User: My target is a heavy metal-associated domain protein from Capnocytophaga: MNINNNLMKTYTIKGMGCTGCAVTVEEKLSKVAGVTAVKVDFDQQKATIEAPKEVPLEVLQKALEGTDYTIKKD
The starting binder is a nanobody: QVQLQESGGGLVQAGGSLRLSCTVSGRSFSTGLIGWFRQAAGKGREFVAAMYWRGGSTYHTDSVKGRFTISKDSAKNTMYLQMNSLKPEDTAVYYCAHSPFYSLYSGEERYDNWGQGTQVTVSS

A model of the two together, with the target as the first chain:
């Protein structure tokens, strides 16, 4: 059994108009290298990213390219 | 906010089959993971299988691989666990649960909404 020491950071996501949008954000952020878990909270318009090292915001924004969603530091 | 209710448990002979159902409701159950855990008498809860609600990957614990299949019916908001080739060691209370995290990690601490459980008893 491994103890998880990953960092968790929460970000604001703009542009999520429906719960289907939250699924899209979850899917795209989950494919970012180094990300081990993603939680998207539609009601609060936030995403929480778990990774062993902090993922730069510009990398997370690039994962959402081609969508109307933007990600910002919380 | 995510609510889950299991059904379909019962008594079955070893080698038999049973299908469990989990009806899901509430906001945001379509993100993260939904899965099955089980708890044998006197033991802790153990992971059985999970899936991403919108399709995609499924995971099964090693002891049930090839015998259990997790699936869903989106029109009925229902997840299923098809259990084949049942063994006495599969006897347990089976729970469905939802985690708000999409993660490869399957520990119960990630799951924050749980059903009431349904008993499965496999006689030898």
């Amino acid at each position: 059994m491994n103890i998880n020491n990953n960092l968790m950071k929460t970000y604001t996501i703009k542009g999520m108009g429906c719960t289907g949008c939250a699924v899209t954000v979850e899917e795209k952020l989950s494919k970012v290298a180094g990300v081990t878990a993603v939680k998207v909270d539609f009601d609060q318009q936030k995403a929480t990213i778990e990774a062993p090292k902090e993922v730069p915001l510009e990398v997370l924004q690039k994962a959402l390219e081609g969508t109307d969603y933007t990600i910002k530091k919380d | 906010q995510v609510q889950l209710q299991e059904s379909g448990g019962g008594l079955v002979q070893a080698g038999g089959s049973l299908r469990l159902s989990c009806t899901v409701s509430g906001r945001s159950f379509s993100t993260g993971l939904i899965g099955w855990f089980r708890q044998a008498a006197g033991k802790g809860r153990e992971f059985v299988a999970a899936m991403y609600w919108r399709g995609g990957s499924t995971y099964h614990t090693d002891s049930v691989k090839g015998r259990f299949t997790i699936s869903k019916d989106s029109a009925k908001n229902t997840m299923y666990l098809q259990m084949n080739s049942l063994k006495p060691e599969d006897t347990a209370v089976y729970y469905c649960a939802h985690s708000p995290f999409y993660s490869l990690y399957s520990g119960e601490e990630r799951y924050d909404n749980w059903g009431q459980g349904t008993q499965v008893t496999v006689s030898s």
Where does it sit?

Model: It spans a target helix carrying Ala22, Val23, Glu26 and Ser30, and strands carrying Met8, Ala37 to Lys39, and Glu50. The binder's CDR1 and CDR2 loops meet the helix, while CDR3 reaches both helix and strands. Numbering is sequential along each chain. Every structure and effect on binding here is computed rather than measured.

User: The binder's Pro100, in CDR3, rests against target Lys39. Does P100K reduce affinity?

Model: Yes, predicted affinity falls sharply, and no reliable pose emerges. Lysine may be repelled by target Lys39, and the loop may miss proline's rigidity. The starting design remains the incumbent, the best so far.

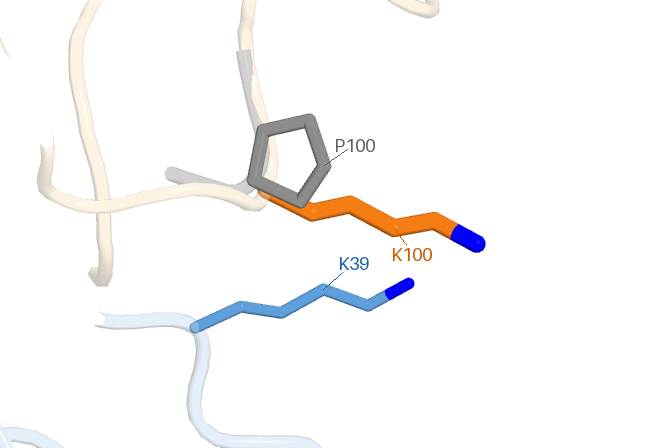
P100K overlaid on the earlier pose beside Lys39, with the old side chain gray, the new one orange and target residues blue. Here and below, any dashes link polar atoms that lie close in one sampled model; the description keeps to bonds found in a majority of the models.

User: CDR3's Tyr102 touches target Glu26 and Ser30, and hydrogen-bonds backbone to backbone with Val38. Rate Y102R as positive, negative, or null for affinity.

Model: Positive, the prediction says. Arg102 keeps the backbone bond and adds a salt bridge to target Glu26 and a hydrogen bond to target Ser30. A positive, hydrogen-donating side chain probably suits this acidic, polar patch. This candidate becomes the incumbent.

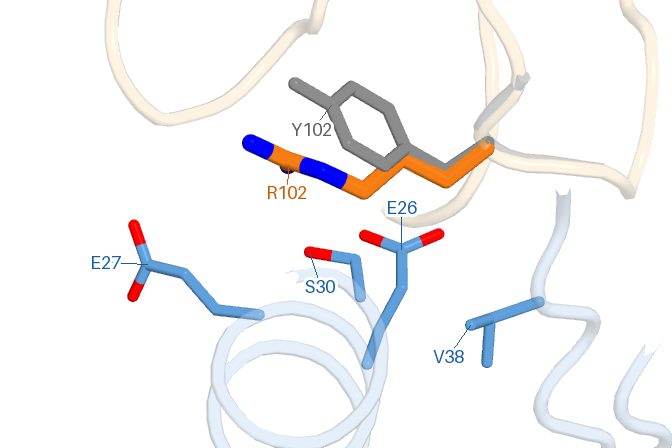
Y102R with target Glu26, Glu27, Ser30 and Val38.

User: Gly55 in CDR2 has no steady target contact. Could G55E boost binding?

Model: No, it is predicted to reduce binding greatly, leaving the pose uncertain. Nearby target Glu27 might repel the glutamate in this candidate, but no contacts establish that.

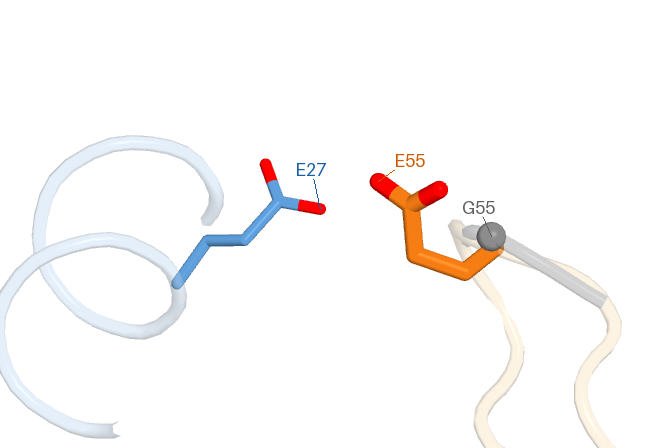
G55E overlaid on the earlier pose near target Glu27.

User: Thr31 in CDR1 nestles against target Ala22, Val23 and Glu26. Does T31G reduce affinity?

Model: Yes, computed affinity drops steeply, and the binder has no dependable placement. Glycine presumably leaves a gap where threonine fits against the helix.

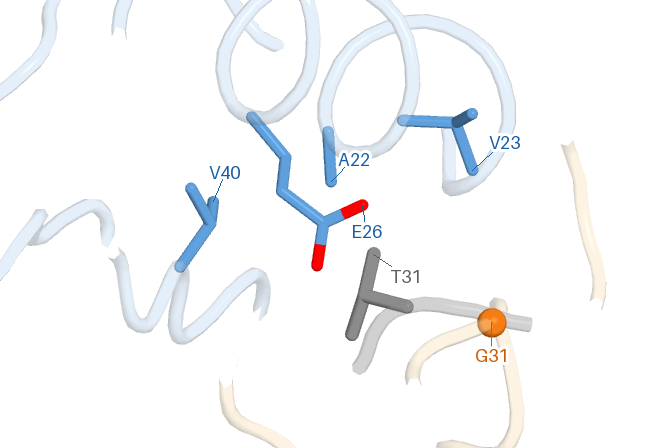
T31G overlaid on the earlier pose with target Ala22, Val23, Glu26 and Val40.

User: In CDR1, Ser28 grazes target Phe42, and the backbone of Gly32 hydrogen-bonds to target Glu26. How does S28G/G32E rate?

Model: Strongly negative in the prediction, with no trustworthy pose. A glutamate could crowd and repel target Glu26, though the effects of the two changes cannot be separated.

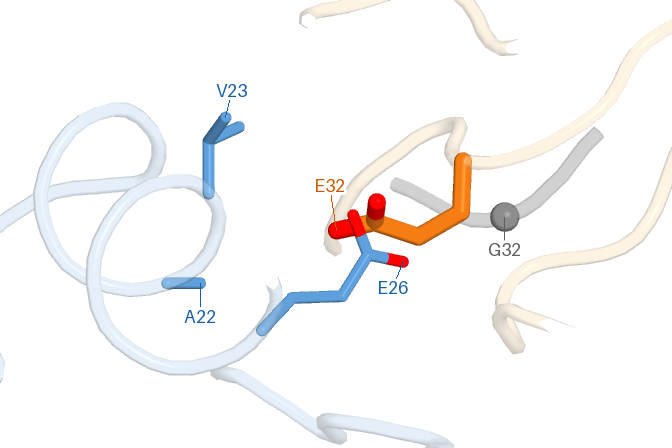
G32E overlaid on the earlier pose with target Ala22, Val23 and Glu26.

User: CDR3's Ser106 only brushes target Met1. Could S106G strengthen binding?

Model: No, modelled binding weakens. Gly106 makes no lasting target contact. Losing so light a touch explains little, though extra loop flexibility may contribute.

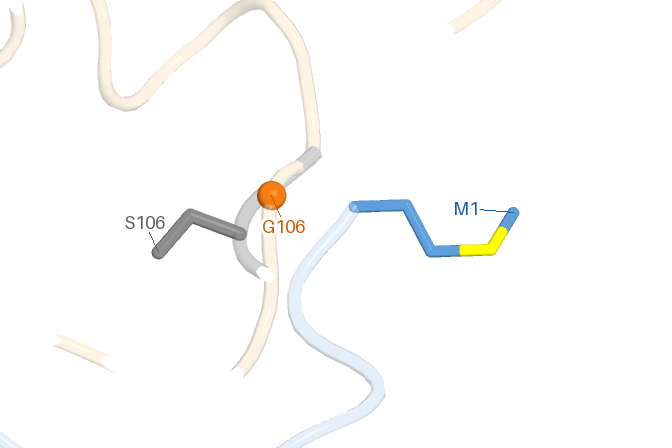
S106G with target Met1.

User: Arg54 in CDR2 lies against target Val23. Does R54I lower affinity?

Model: Yes, a large decrease is predicted, and the pose becomes unreliable. Isoleucine might seem a match for valine, but it probably lacks the reach and polar tip to engage the surrounding helix.

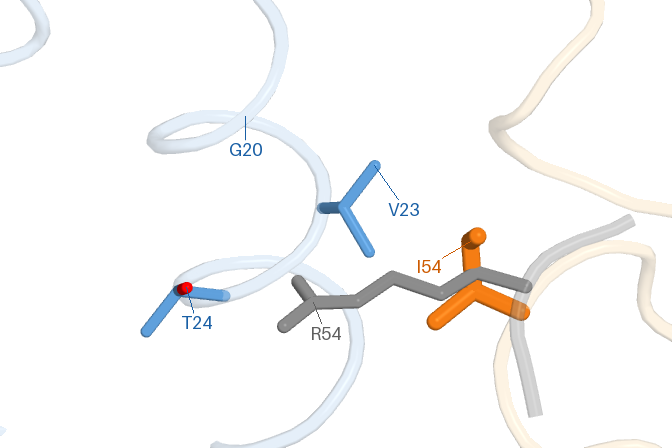
R54I with target Gly20, Val23 and Thr24.

User: CDR3's Phe101 presses against target Met8 and Lys39. Is F101M positive, negative, or null?

Model: Negative, by a wide computed margin. No convincing complex forms. A flexible methionine probably covers the strand surface less well than a flat ring.

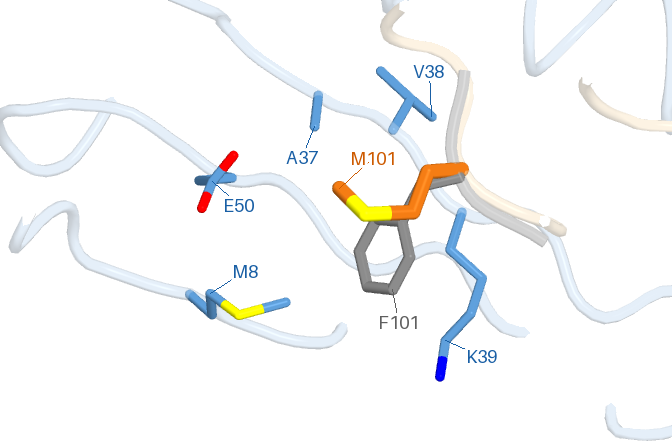
F101M overlaid on the earlier pose with target Met8, Ala37, Val38, Lys39 and Glu50.

User: Could F101L, at that same contact with target Met8 and Lys39, boost binding?

Model: No, expected binding is far weaker, again without a settled pose. Leucine is also hydrophobic, which suggests that this spot needs the breadth of an aromatic ring.

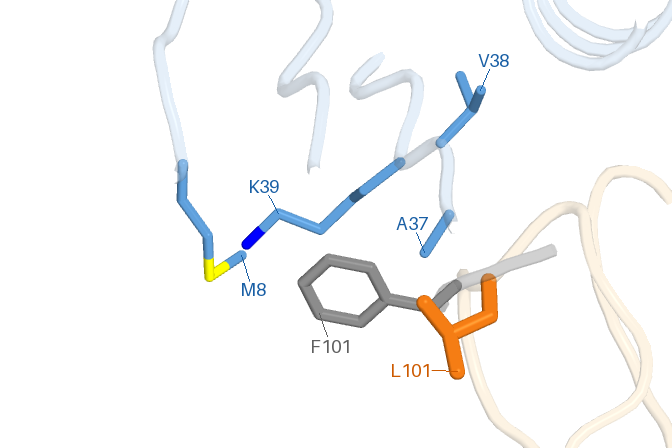
F101L overlaid on the earlier pose with target Met8, Ala37, Val38 and Lys39.

User: In CDR3, Pro100 meets target Lys39 and Ser103 meets target Ala37. Does P100A/S103T reduce affinity?

Model: Yes, predicted affinity decreases greatly, and the placement is unclear. Alanine may loosen the loop, or threonine's extra methyl may crowd target Ala37; either change could be responsible.

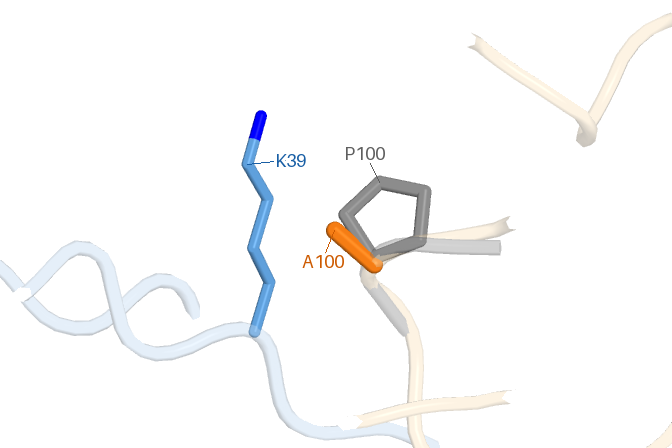
P100A with target Lys39.

User: Rate P100L, which replaces only the binder's proline against target Lys39.

Model: Heavily negative, as modelled, with no credible pose. Leucine is uncharged, so the likelier problem it shares with lysine is losing the ring that constrains the backbone.

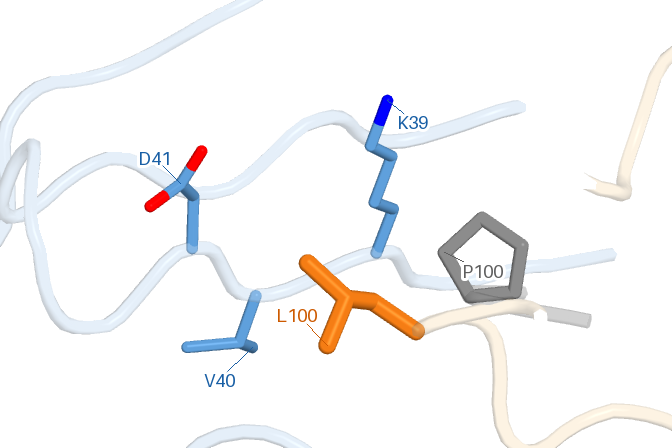
P100L with target Lys39, Val40 and Asp41.

User: Gly107 in CDR3 makes glancing contact with target Met1. Could G107S improve binding?

Model: No, computed binding is much weaker and the pose is unresolved. That faint contact doesn't explain it; the loop may need a bend that glycine adopts more easily.

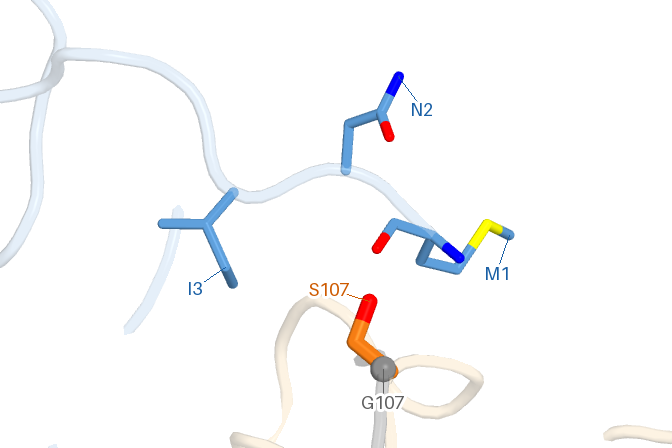
G107S overlaid on the earlier pose with target Met1, Asn2 and Ile3.

User: Does T31S reduce affinity, given that the binder's threonine sits against target Ala22, Val23 and Glu26?

Model: Yes, the predicted loss is large, with no secure placement. Serine keeps the hydroxyl but, like glycine, lacks the methyl-bearing branch, so that branch probably supplies the fit.

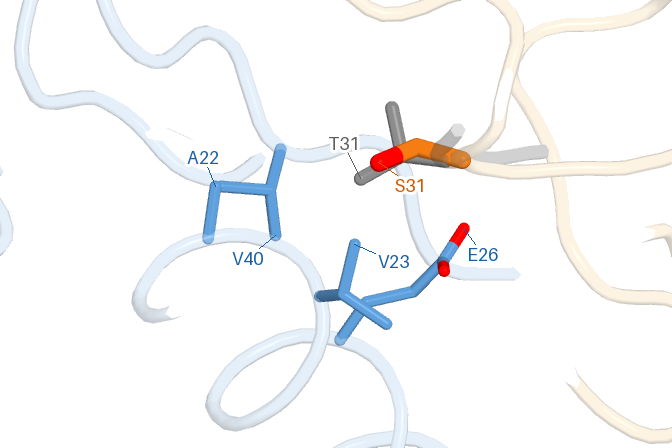
T31S with target Ala22, Val23, Glu26 and Val40.

User: The binder's Ser30, in CDR1, skims target Thr19 and Val23, while its Gly55 has no stable contact. How does S30M/G55E rate?

Model: Positive for predicted affinity, so both changes join Y102R in the incumbent. Met30 just grazes target Val23, and Glu55 lies against target Glu27 despite their like charges. Elsewhere, binder Arg54 gains a hydrogen bond to target Thr24, and Arg102 settles against target Ser30. The loops may seat better, but since G55E alone fares so poorly, the new side chains' own contacts don't explain the gain.

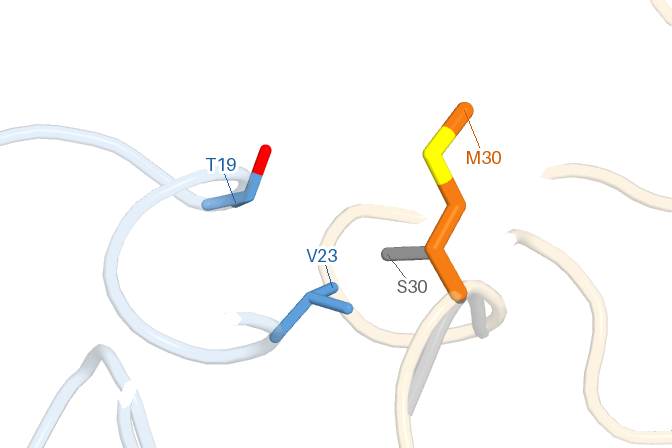
S30M with target Thr19 and Val23.

User: Binder Phe101 still touches target Met8 and Lys39. Could F101W boost binding?

Model: Yes, it is expected to boost binding, and this candidate becomes the incumbent. Trp101 keeps those contacts and extends to target Ala37, Val38 and Thr48. The larger ring probably covers more of the strands, consistent with the poor showing of methionine and leucine.

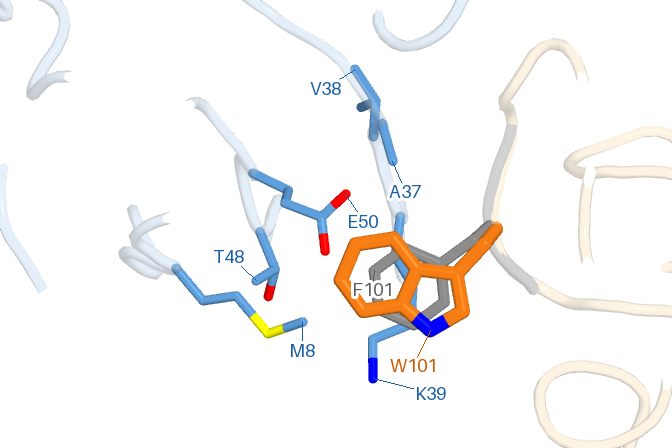
F101W with target Met8, Ala37, Val38, Lys39, Thr48 and Glu50.

User: Binder Glu55 now only brushes target Glu27. Does E55N reduce affinity?

Model: Yes, modelled affinity decreases, even though a like-charge pairing disappears. Asn55 has no steady contact, and binder Arg54 loses its hydrogen bonds to the target's Gly20 backbone and Thr24, plus its salt bridge to Glu27. In this incumbent, Glu55 may help position that arginine.

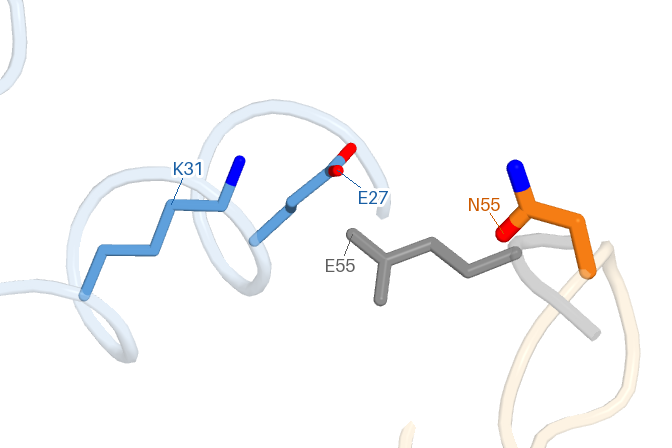
E55N with target Glu27 and Lys31.

User: Rate P100D, at the binder proline that leans on target Lys39.

Model: Strongly negative, by prediction. Asp100 still touches target Lys39, but no salt bridge appears. With positive, neutral and negative replacements all faring badly, proline's shape is probably what matters.

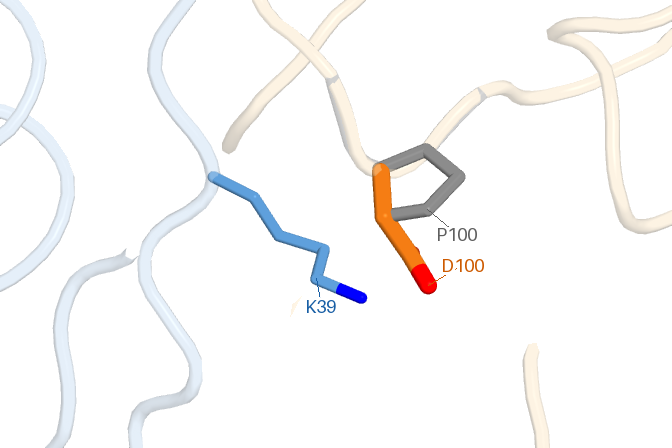
P100D with target Lys39.

User: Binder Arg54 touches target Val23 and has polar links to Gly20, Thr24 and Glu27. Could R54Y boost binding?

Model: No, computed binding declines. Tyr54 keeps the contact with target Val23 but none of the polar links. Like isoleucine, it presumably cannot replace arginine's charged tip.

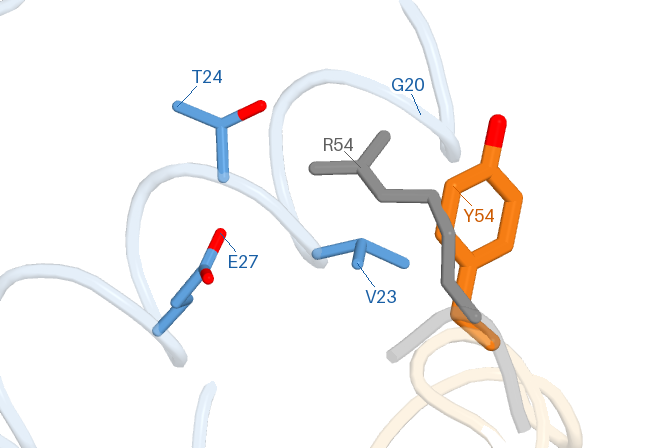
R54Y with target Gly20, Val23, Thr24 and Glu27.

User: Which candidate is best overall?

Model: The one carrying S30M/G55E/F101W/Y102R, which has a confidently modelled interface and is predicted to bind far better than the start: QVQLQESGGGLVQAGGSLRLSCTVSGRSFMTGLIGWFRQAAGKGREFVAAMYWREGSTYHTDSVKGRFTISKDSAKNTMYLQMNSLKPEDTAVYYCAHSPWRSLYSGEERYDNWGQGTQVTVSS

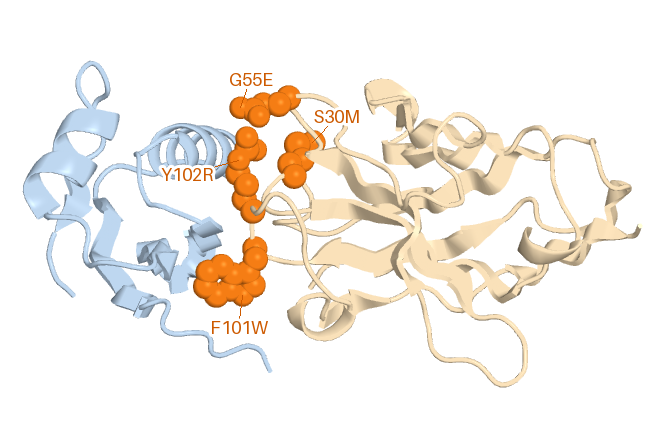
The final complex, with the target pale blue, the binder pale orange and side chains that differ from the start as orange spheres.

User: What does this target want from a binder?

Model: Along the helix, the predictions favor arginines facing acidic residues: binder Arg102 at target Glu26, and Arg54 at target Glu27. They also favor a snug, branched Thr31 beside Gly32, whose backbone bonds to target Glu26. The binder's Met30 and Glu55 are favored as a pair, perhaps acting indirectly.

Over the strands, they favor a broad aromatic at binder position 101, with tryptophan the best tried, next to a rigid Pro100. Binder Arg102 pairs its backbone with target Val38, and Ser103 rests on target Ala37. Salt bridges from binder Arg27 to target Asp43 and Arg110 to target Glu50 persist, though no candidate tests them.

The predictions argue against trimming the binder's Thr31, replacing Pro100 or Arg54, or putting a nonaromatic residue at 101. They also favor keeping its Ser106 and Gly107, which seem to matter despite hardly touching the target.